# Tuning a minibinder against a mycobacterial barstar family protein

The starting design is an 83-residue minibinder, and its target is a barstar family protein from Mycobacterium.

Target sequence: MRTIAGARTKTLDALFDAFAEAWHFPPWFGRNRDAFDDCMRDFDNLINTSTGKPPAPGYLTDITDAHLLLVEQPDLFPWFANTMPFYRDYYRDEASPPAAFGLLLSAPADQLHEVRERWLTVGIQIAAVSV

Starting binder: MSERQRAALELVRQLVRALRRKGGDEPVVHLILDEDVRVALRDYLRAEVDDVEVDEDGNIRFRIEDENGDEREVTIEFDEDAN

Structure prediction before any mutation:
Amino acid sequence: MRTIAGARTKTLDALFDAFAEAWHFPPWFGRNRDAFDDCMRDFDNLINTSTGKPPAPGYLTDITDAHLLLVEQPDLFPWFANTMPFYRDYYRDEASPPAAFGLLLSAPADQLHEVRERWLTVGIQIAAVSV
Amino acid sequence: MSERQRAALELVRQLVRALRRKGGDEPVVHLILDEDVRVALRDYLRAEVDDVEVDEDGNIRFRIEDENGDEREVTIEFDEDAN
């Protein structure tokens, strides 16, 4: 499981750095949306280097302060949000063996309606989890 | 059990582990789910948790122990308006 602070994802450049760090993108990562997509879909980059074994079957990412995602570049949010279901489907359908990709969106209670509305406006179905 | 179901079950195990570390204070979290994860969640809870309540809308309530041994209640509410 990976945790990414939403405060580190306020711009596209910052988001690239945060994901490259958490997902261990290679040092030649091109820092554009196509390169990001290539890295997120590259299963060889996810192989456990200590064992040489295939990628783990489950990939949960917890984004904290999720109301801050691309908040300084909001026109880019639909791109980011729409890639998440695509990676879910890609991991399930193209990994061998199949993998499950998931996203947990965390935020302070007074920000959760805004987070929910942003994702719903893009058309992404989410469930609410209370602890 | 299919390989896809095994992968979805592992994702649910990671979710439950994350939820054990949350709670006690006020963050409410959201999760993006698909059909396979919904099924795996139900199977996980039936196998691993004794007291699970499911309402008529499919919303789920169960208890977990956090890392300190304190019981926390988890509620998962699904969005029924997916049309």

The binder's first helix lies across target L60 and A100–G102. Its first strand hydrogen-bonds, backbone to backbone, with target L103, L105 and A127, while its fourth pairs with target A128 and S130.

All structures and outcomes here are computed, so treat them as plausible predictions that no experiment has checked. Each mutant is built on the running best and compared with it. Mutations always refer to the binder.

## L11→M / R38→F

What do methionine in the first helix and phenylalanine in the second bring?

Result: The modelled interaction gets weaker. M11 keeps leucine's partners, but binder L15 loses target L104. Position 38 hardly meets the target in either form, so the cause is unclear.

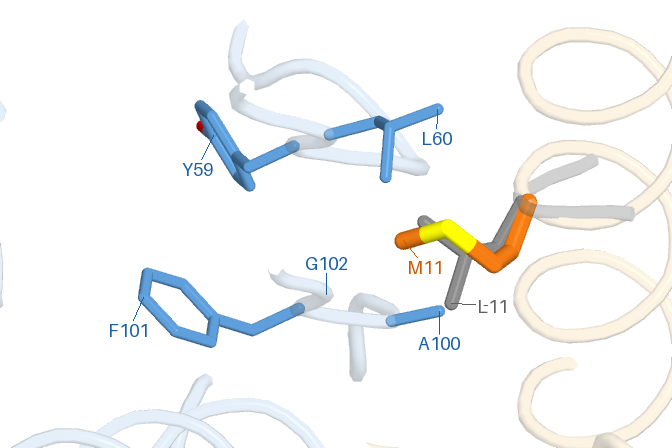
L11→M near target L60 and A100–G102, with the old side chain gray, the new one orange and the target blue. In every panel, a dashed line is a polar contact in that particular model; only those that persist from model to model count as bonds in the text.

## L15→Y / V28→M

How do larger residues fare in the first helix and following loop?

Result: Predicted binding is essentially unchanged, and the running best stays. Y15 trades target L104 for L60, while M28 keeps target L112 and adds V129 and S130. More contact need not mean a better design.

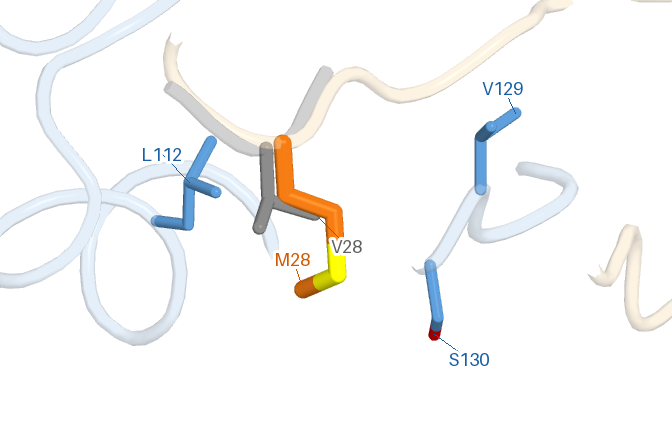
V28→M with target L112, V129 and S130.

## K22→A / I32→V

What follows from shortening a loop lysine and a first-strand isoleucine?

Result: Predicted binding is reduced. A22 cannot make lysine's salt bridge to target D62 or hydrogen bond to S106. V32 loses a backbone bond to target L103 and packing against L103 and W119. Either loss could matter.

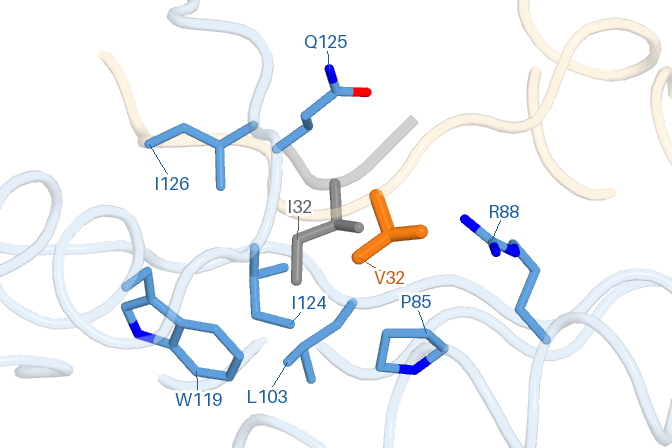
I32→V near target L103, W119 and I124.

## L11→I / L19→A

How does the first helix take an isomer swap and a truncation?

Result: The modelled interaction gets much weaker. Isoleucine, which branches nearer the backbone, shifts from target F101 and G102 toward G58 and Y59. A19 loses target V129, so hydrophobic packing probably suffers at both sites.

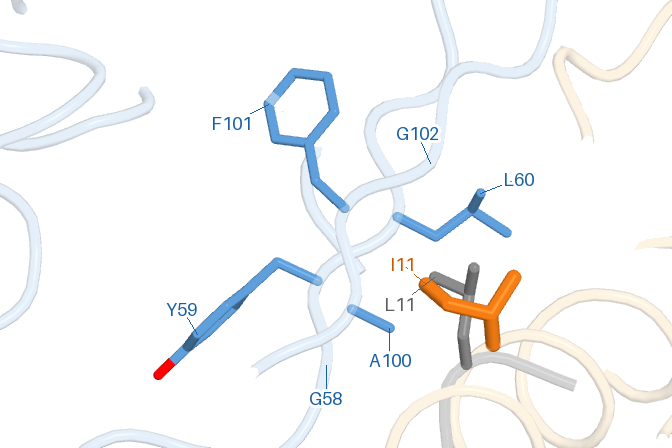
L11→I among target G58–L60 and A100–G102.

## L33→Q / V74→L

What about a loop glutamine and a fourth-strand leucine?

Result: This mutant is superior by the score and becomes the running best. L33 only rested against target A127. Q33 also packs on target Q125 and I126 and hydrogen-bonds to R88, Q125 and I126, partly through its own backbone. A polar amide plausibly suits this exposed backbone, though L74 also moves, from target V131 to V129.

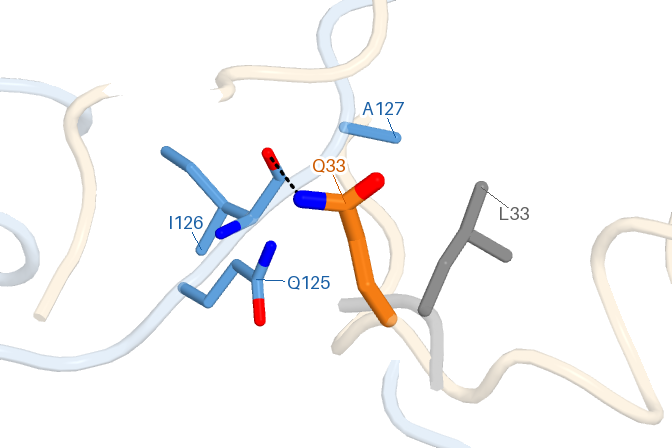
L33→Q beside target Q125, I126 and A127.

## H30→K / D34→E

What do lysine in the first strand and glutamate just beyond it do?

Result: Predicted binding drops. H30 bonds to target L105's backbone and packs against L105, R116, I126 and A128, whereas K30 only grazes the target. A flexible cation may fit poorly where a ring sat beside an arginine. E34 keeps aspartate's salt bridge to target R92.

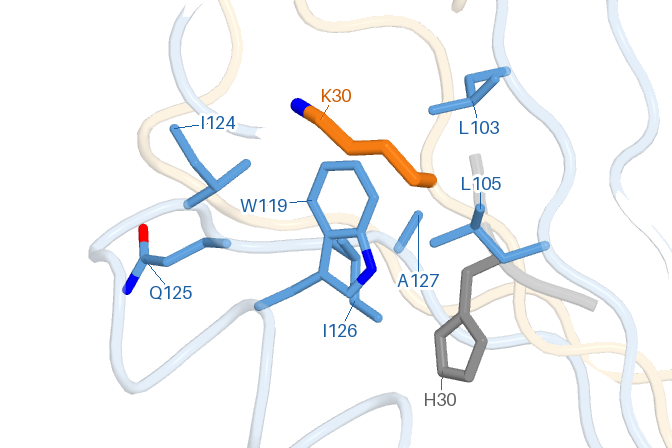
H30→K near target L103, L105 and I126.

## A18→Y / E77→L

How do a first-helix tyrosine and another fourth-strand leucine fare?

Result: The mutant is inferior by the score. Y18 extends beyond target M1 to D62 and L104, while binder K22 loses D62 and S106, suggesting that the ring displaces it. L77 retains the backbone bond to target A128.

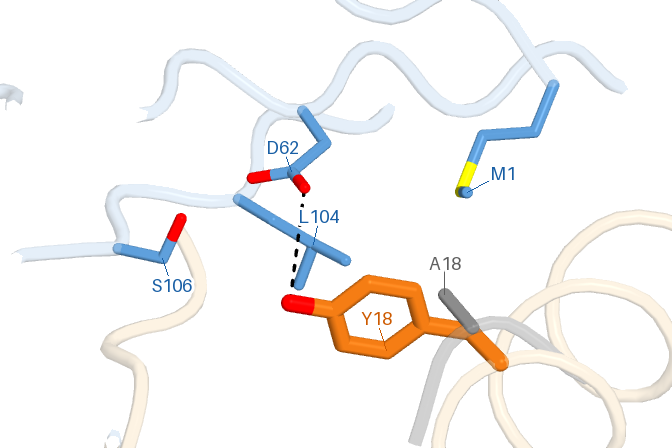
A18→Y with target M1, D62, L104 and S106.

## L15→V / D34→E

What happens when the loop glutamate accompanies a smaller helix residue?

Result: The modelled interaction weakens. V15 exchanges target L104 for L60, a shift also seen with tyrosine. E34 loses aspartate's contacts with target R88 and R92. Both glutamate mutants lose R88 packing, hinting that the shorter acid fits better.

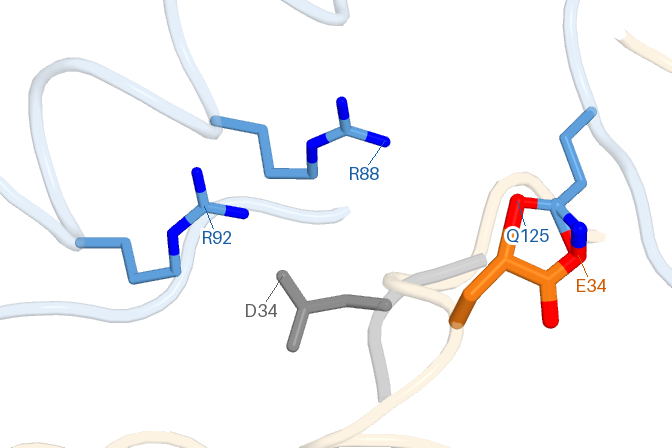
D34→E near target R88 and R92.

## L31→V / I32→L

What comes of exchanging neighbouring hydrophobic residues in the first strand?

Result: Predicted binding is about level, so neither mutation is kept. V31 loses the backbone bond to target A127. L32 holds target M84 and L103 and swaps R88 for P85. The effects may be small or may cancel.

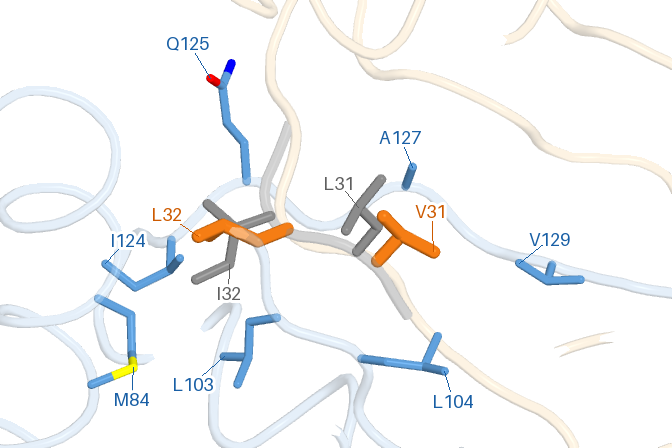
L31→V / I32→L near target M84, L103 and A127.

## A8→G / V28→I

How does a helix glycine combine with a loop isoleucine?

Result: Predicted binding is reduced. I28 keeps target L112 but leaves V129 for V115 and R116. Position 8 only brushes target A100 either way, although glycine may destabilize the helix.

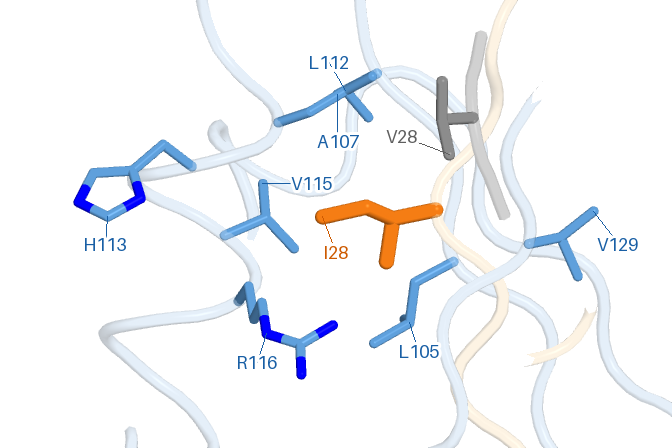
V28→I near target L112, V115, R116 and V129.

## Q33→D / F78→L

What do aspartate and leucine do in two separate loops?

Result: The modelled interaction gets weaker. D33 retains its backbone bond to target R88 but loses Q125–A127, perhaps because it is shorter and its side chain cannot donate a hydrogen bond. L78 largely gives up phenylalanine's packing on target A127.

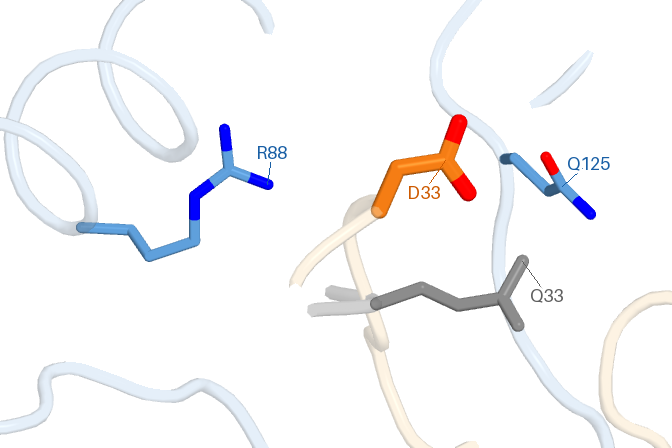
Q33→D with target R88 and Q125, the old binder overlaid on the new pose.

## E10→R / L11→G

What follows from a charge reversal beside a glycine in the first helix?

Result: The mutant is far inferior by the score. G11 has no side chain to cover target L60 and A100–G102, a likely major cost. R10 leaves target P57 and G58 to bond with P98's backbone, and binder A7 loses target P57 and A100.

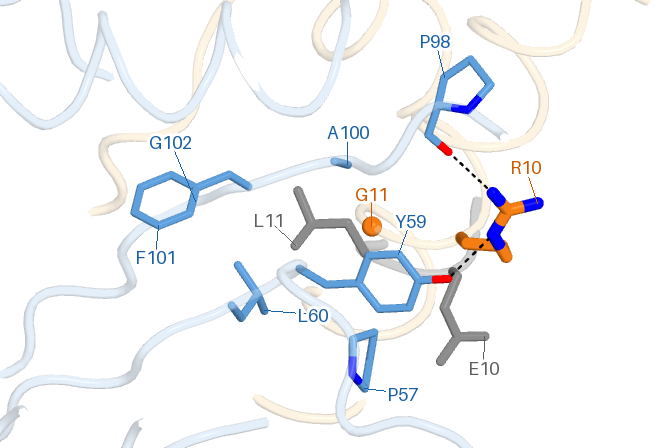
E10→R / L11→G near target P57, L60, P98 and A100–G102.

## L11→E / L15→A

How does the helix handle an acid and an alanine replacing two leucines?

Result: Predicted binding falls. E11 forms a salt bridge with target R92 but keeps only L60 of leucine's partners, and A15 scarcely reaches target L104. The charge pair apparently cannot repay the lost packing.

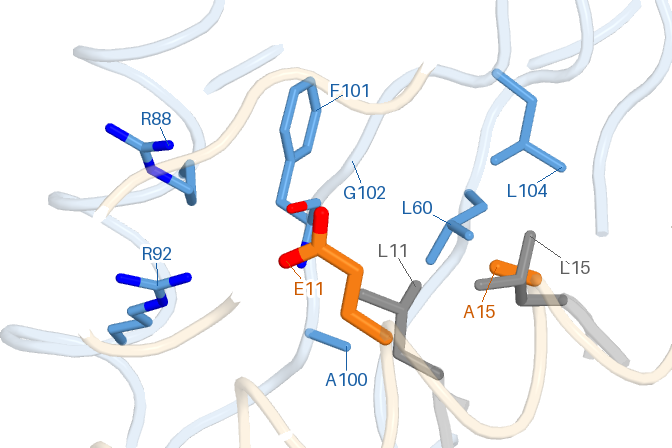
L11→E / L15→A with target L60, R92, A100–G102 and L104.

## A7→N / K22→L

What about a polar helix residue and a nonpolar loop residue?

Result: The modelled interaction is weaker. N7 keeps alanine's contacts and adds a bond to target P98's backbone. L22, like A22 earlier, loses target D62 and S106, making lysine's removal the likelier cause.

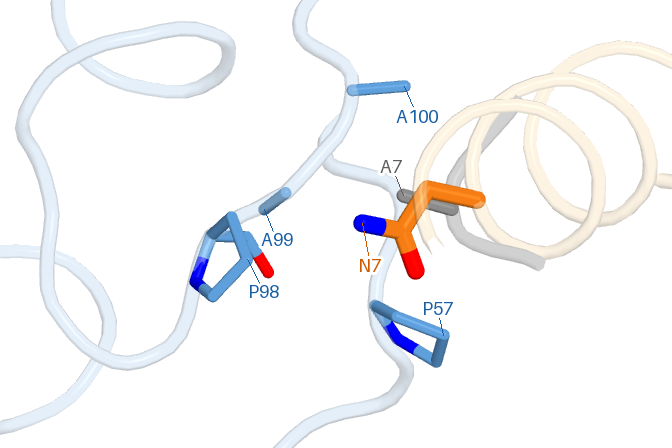
A7→N beside target P57 and P98–A100.

## Q14→M / I76→L

What do a helix methionine and a strand leucine change?

Result: This pair is inferior by the score. M14 packs against target M1, G58 and L60 but lacks glutamine's hydrogen bonds to the M1 and G58 backbone, a plausible cost. Position 76 contacts target V129 as before.

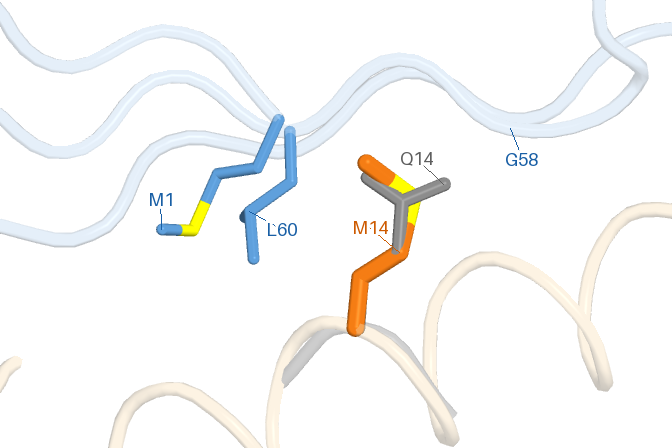
Q14→M with target M1, G58 and L60.

## V28→I / V29→G

How does isoleucine at 28 fare with glycine next door?

Result: Predicted binding is improved, giving a new running best. G29 sheds valine's packing but keeps its backbone bond to target V129. I28 leaves target L112 and bonds to A107's backbone, while binder H30 gains target L112 and V115. Since V28→I also appeared in a weaker mutant, glycine's flexibility may be what lets the loop settle.

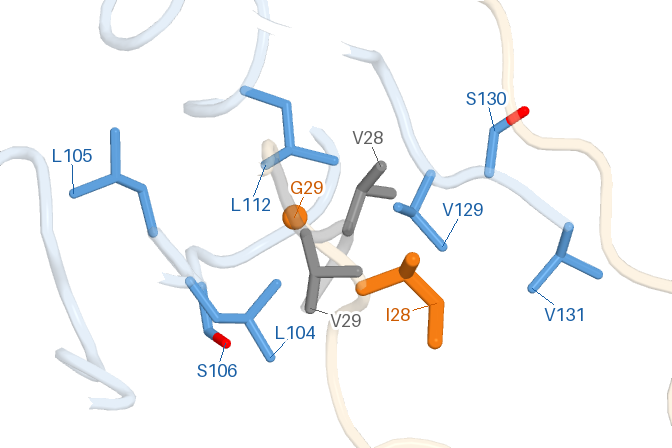
V28→I / V29→G near target L104–S106, L112 and V129.

## L74→V / I76→M

What happens with valine restored and methionine added in the fourth strand?

Result: The modelled interaction weakens. L74, by now resting on target V131, gives way to a valine that hardly reaches it. M76 keeps target V129. Leucine's extra length may therefore help.

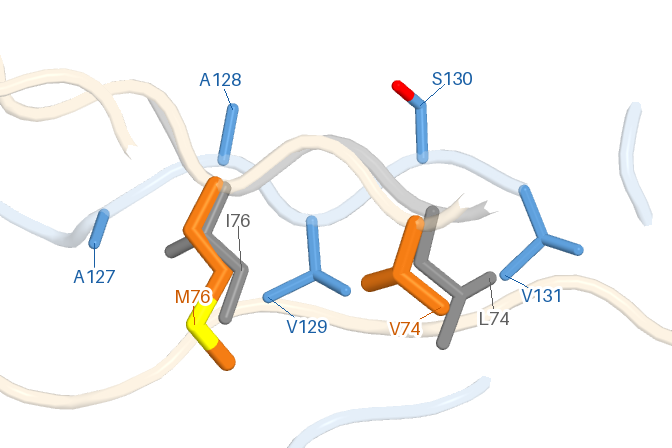
L74→V / I76→M along target A127–V131.

## E3→A / I32→L

How does leucine at 32 combine with alanine near the N-terminus?

Result: The modelled interaction gets stronger, and both mutations join the running best. L32 keeps its packing and backbone bond with target L103, exchanging W119 for M84 and F101. A3 touches target P98 as glutamate did. I32→L was part of a neutral pair earlier, so the credit remains uncertain.

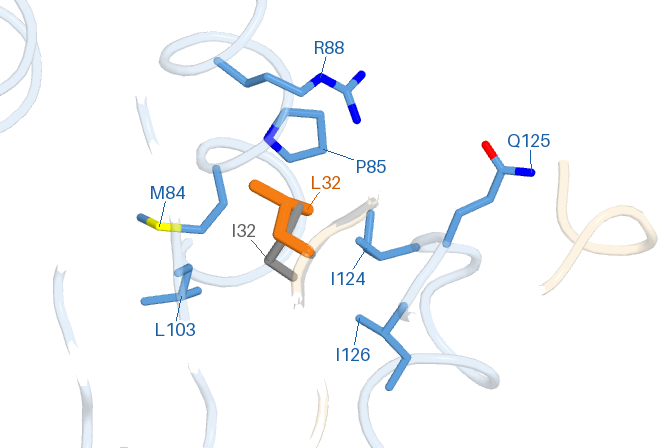
I32→L near target M84, R88 and L103.

## L11→F / H30→Y

What do larger aromatic residues do in the first helix and first strand?

Result: Predicted binding is reduced. Y30 preserves histidine's contacts and adds packing on target L112. F11 trades target F101 for Y59, while binder A7, E10 and Q14 each lose a contact, suggesting that the ring unsettles the helix.

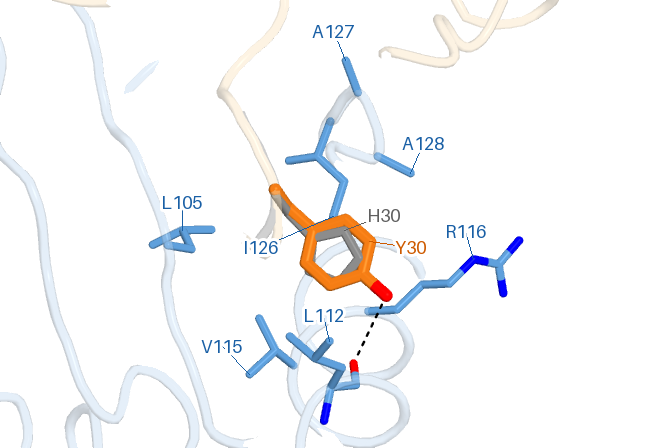
H30→Y with target L105, L112, V115, R116 and I126.

## What this target wants

The overall best carries E3→A / V28→I / V29→G / I32→L / L33→Q / V74→L. Its predicted binding is far better than the start's, with a confidently modelled interface.

Final binder: MSARQRAALELVRQLVRALRRKGGDEPIGHLLQDEDVRVALRDYLRAEVDDVEVDEDGNIRFRIEDENGDERELTIEFDEDAN

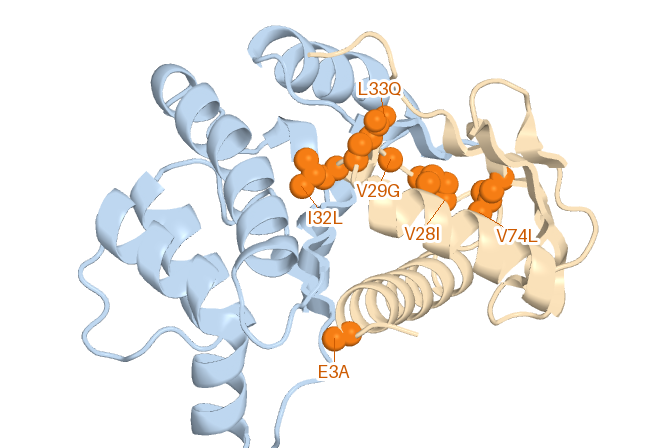
The final complex, with the target pale blue, the binder pale orange and side chains that differ from the start as orange spheres.

Mutations came in pairs, so individual preferences are inferences. On the binder's helix, the predictions favor leucine at 11 over target L60 and A100–G102: every mutant replacing it scores worse. They also favor a hydrogen-bonding glutamine at 14, a small residue at 18, and lysine at 22 for target D62 and S106.

Around the first strand, they favor isoleucine and glycine at 28 and 29, histidine at 30, and leucine at 32 against target M84, F101 and L103. Glutamine at 33 suits the target's backbone around Q125, with aspartate at 34 beside R88. Around the fourth strand, hydrophobic L74, I76 and F78 cover target V131, V129 and A127.

The predictions argue against stripping hydrophobic side chains from the helix face, putting charge at 11, crowding K22, or disturbing the backbone pairing of the first strand.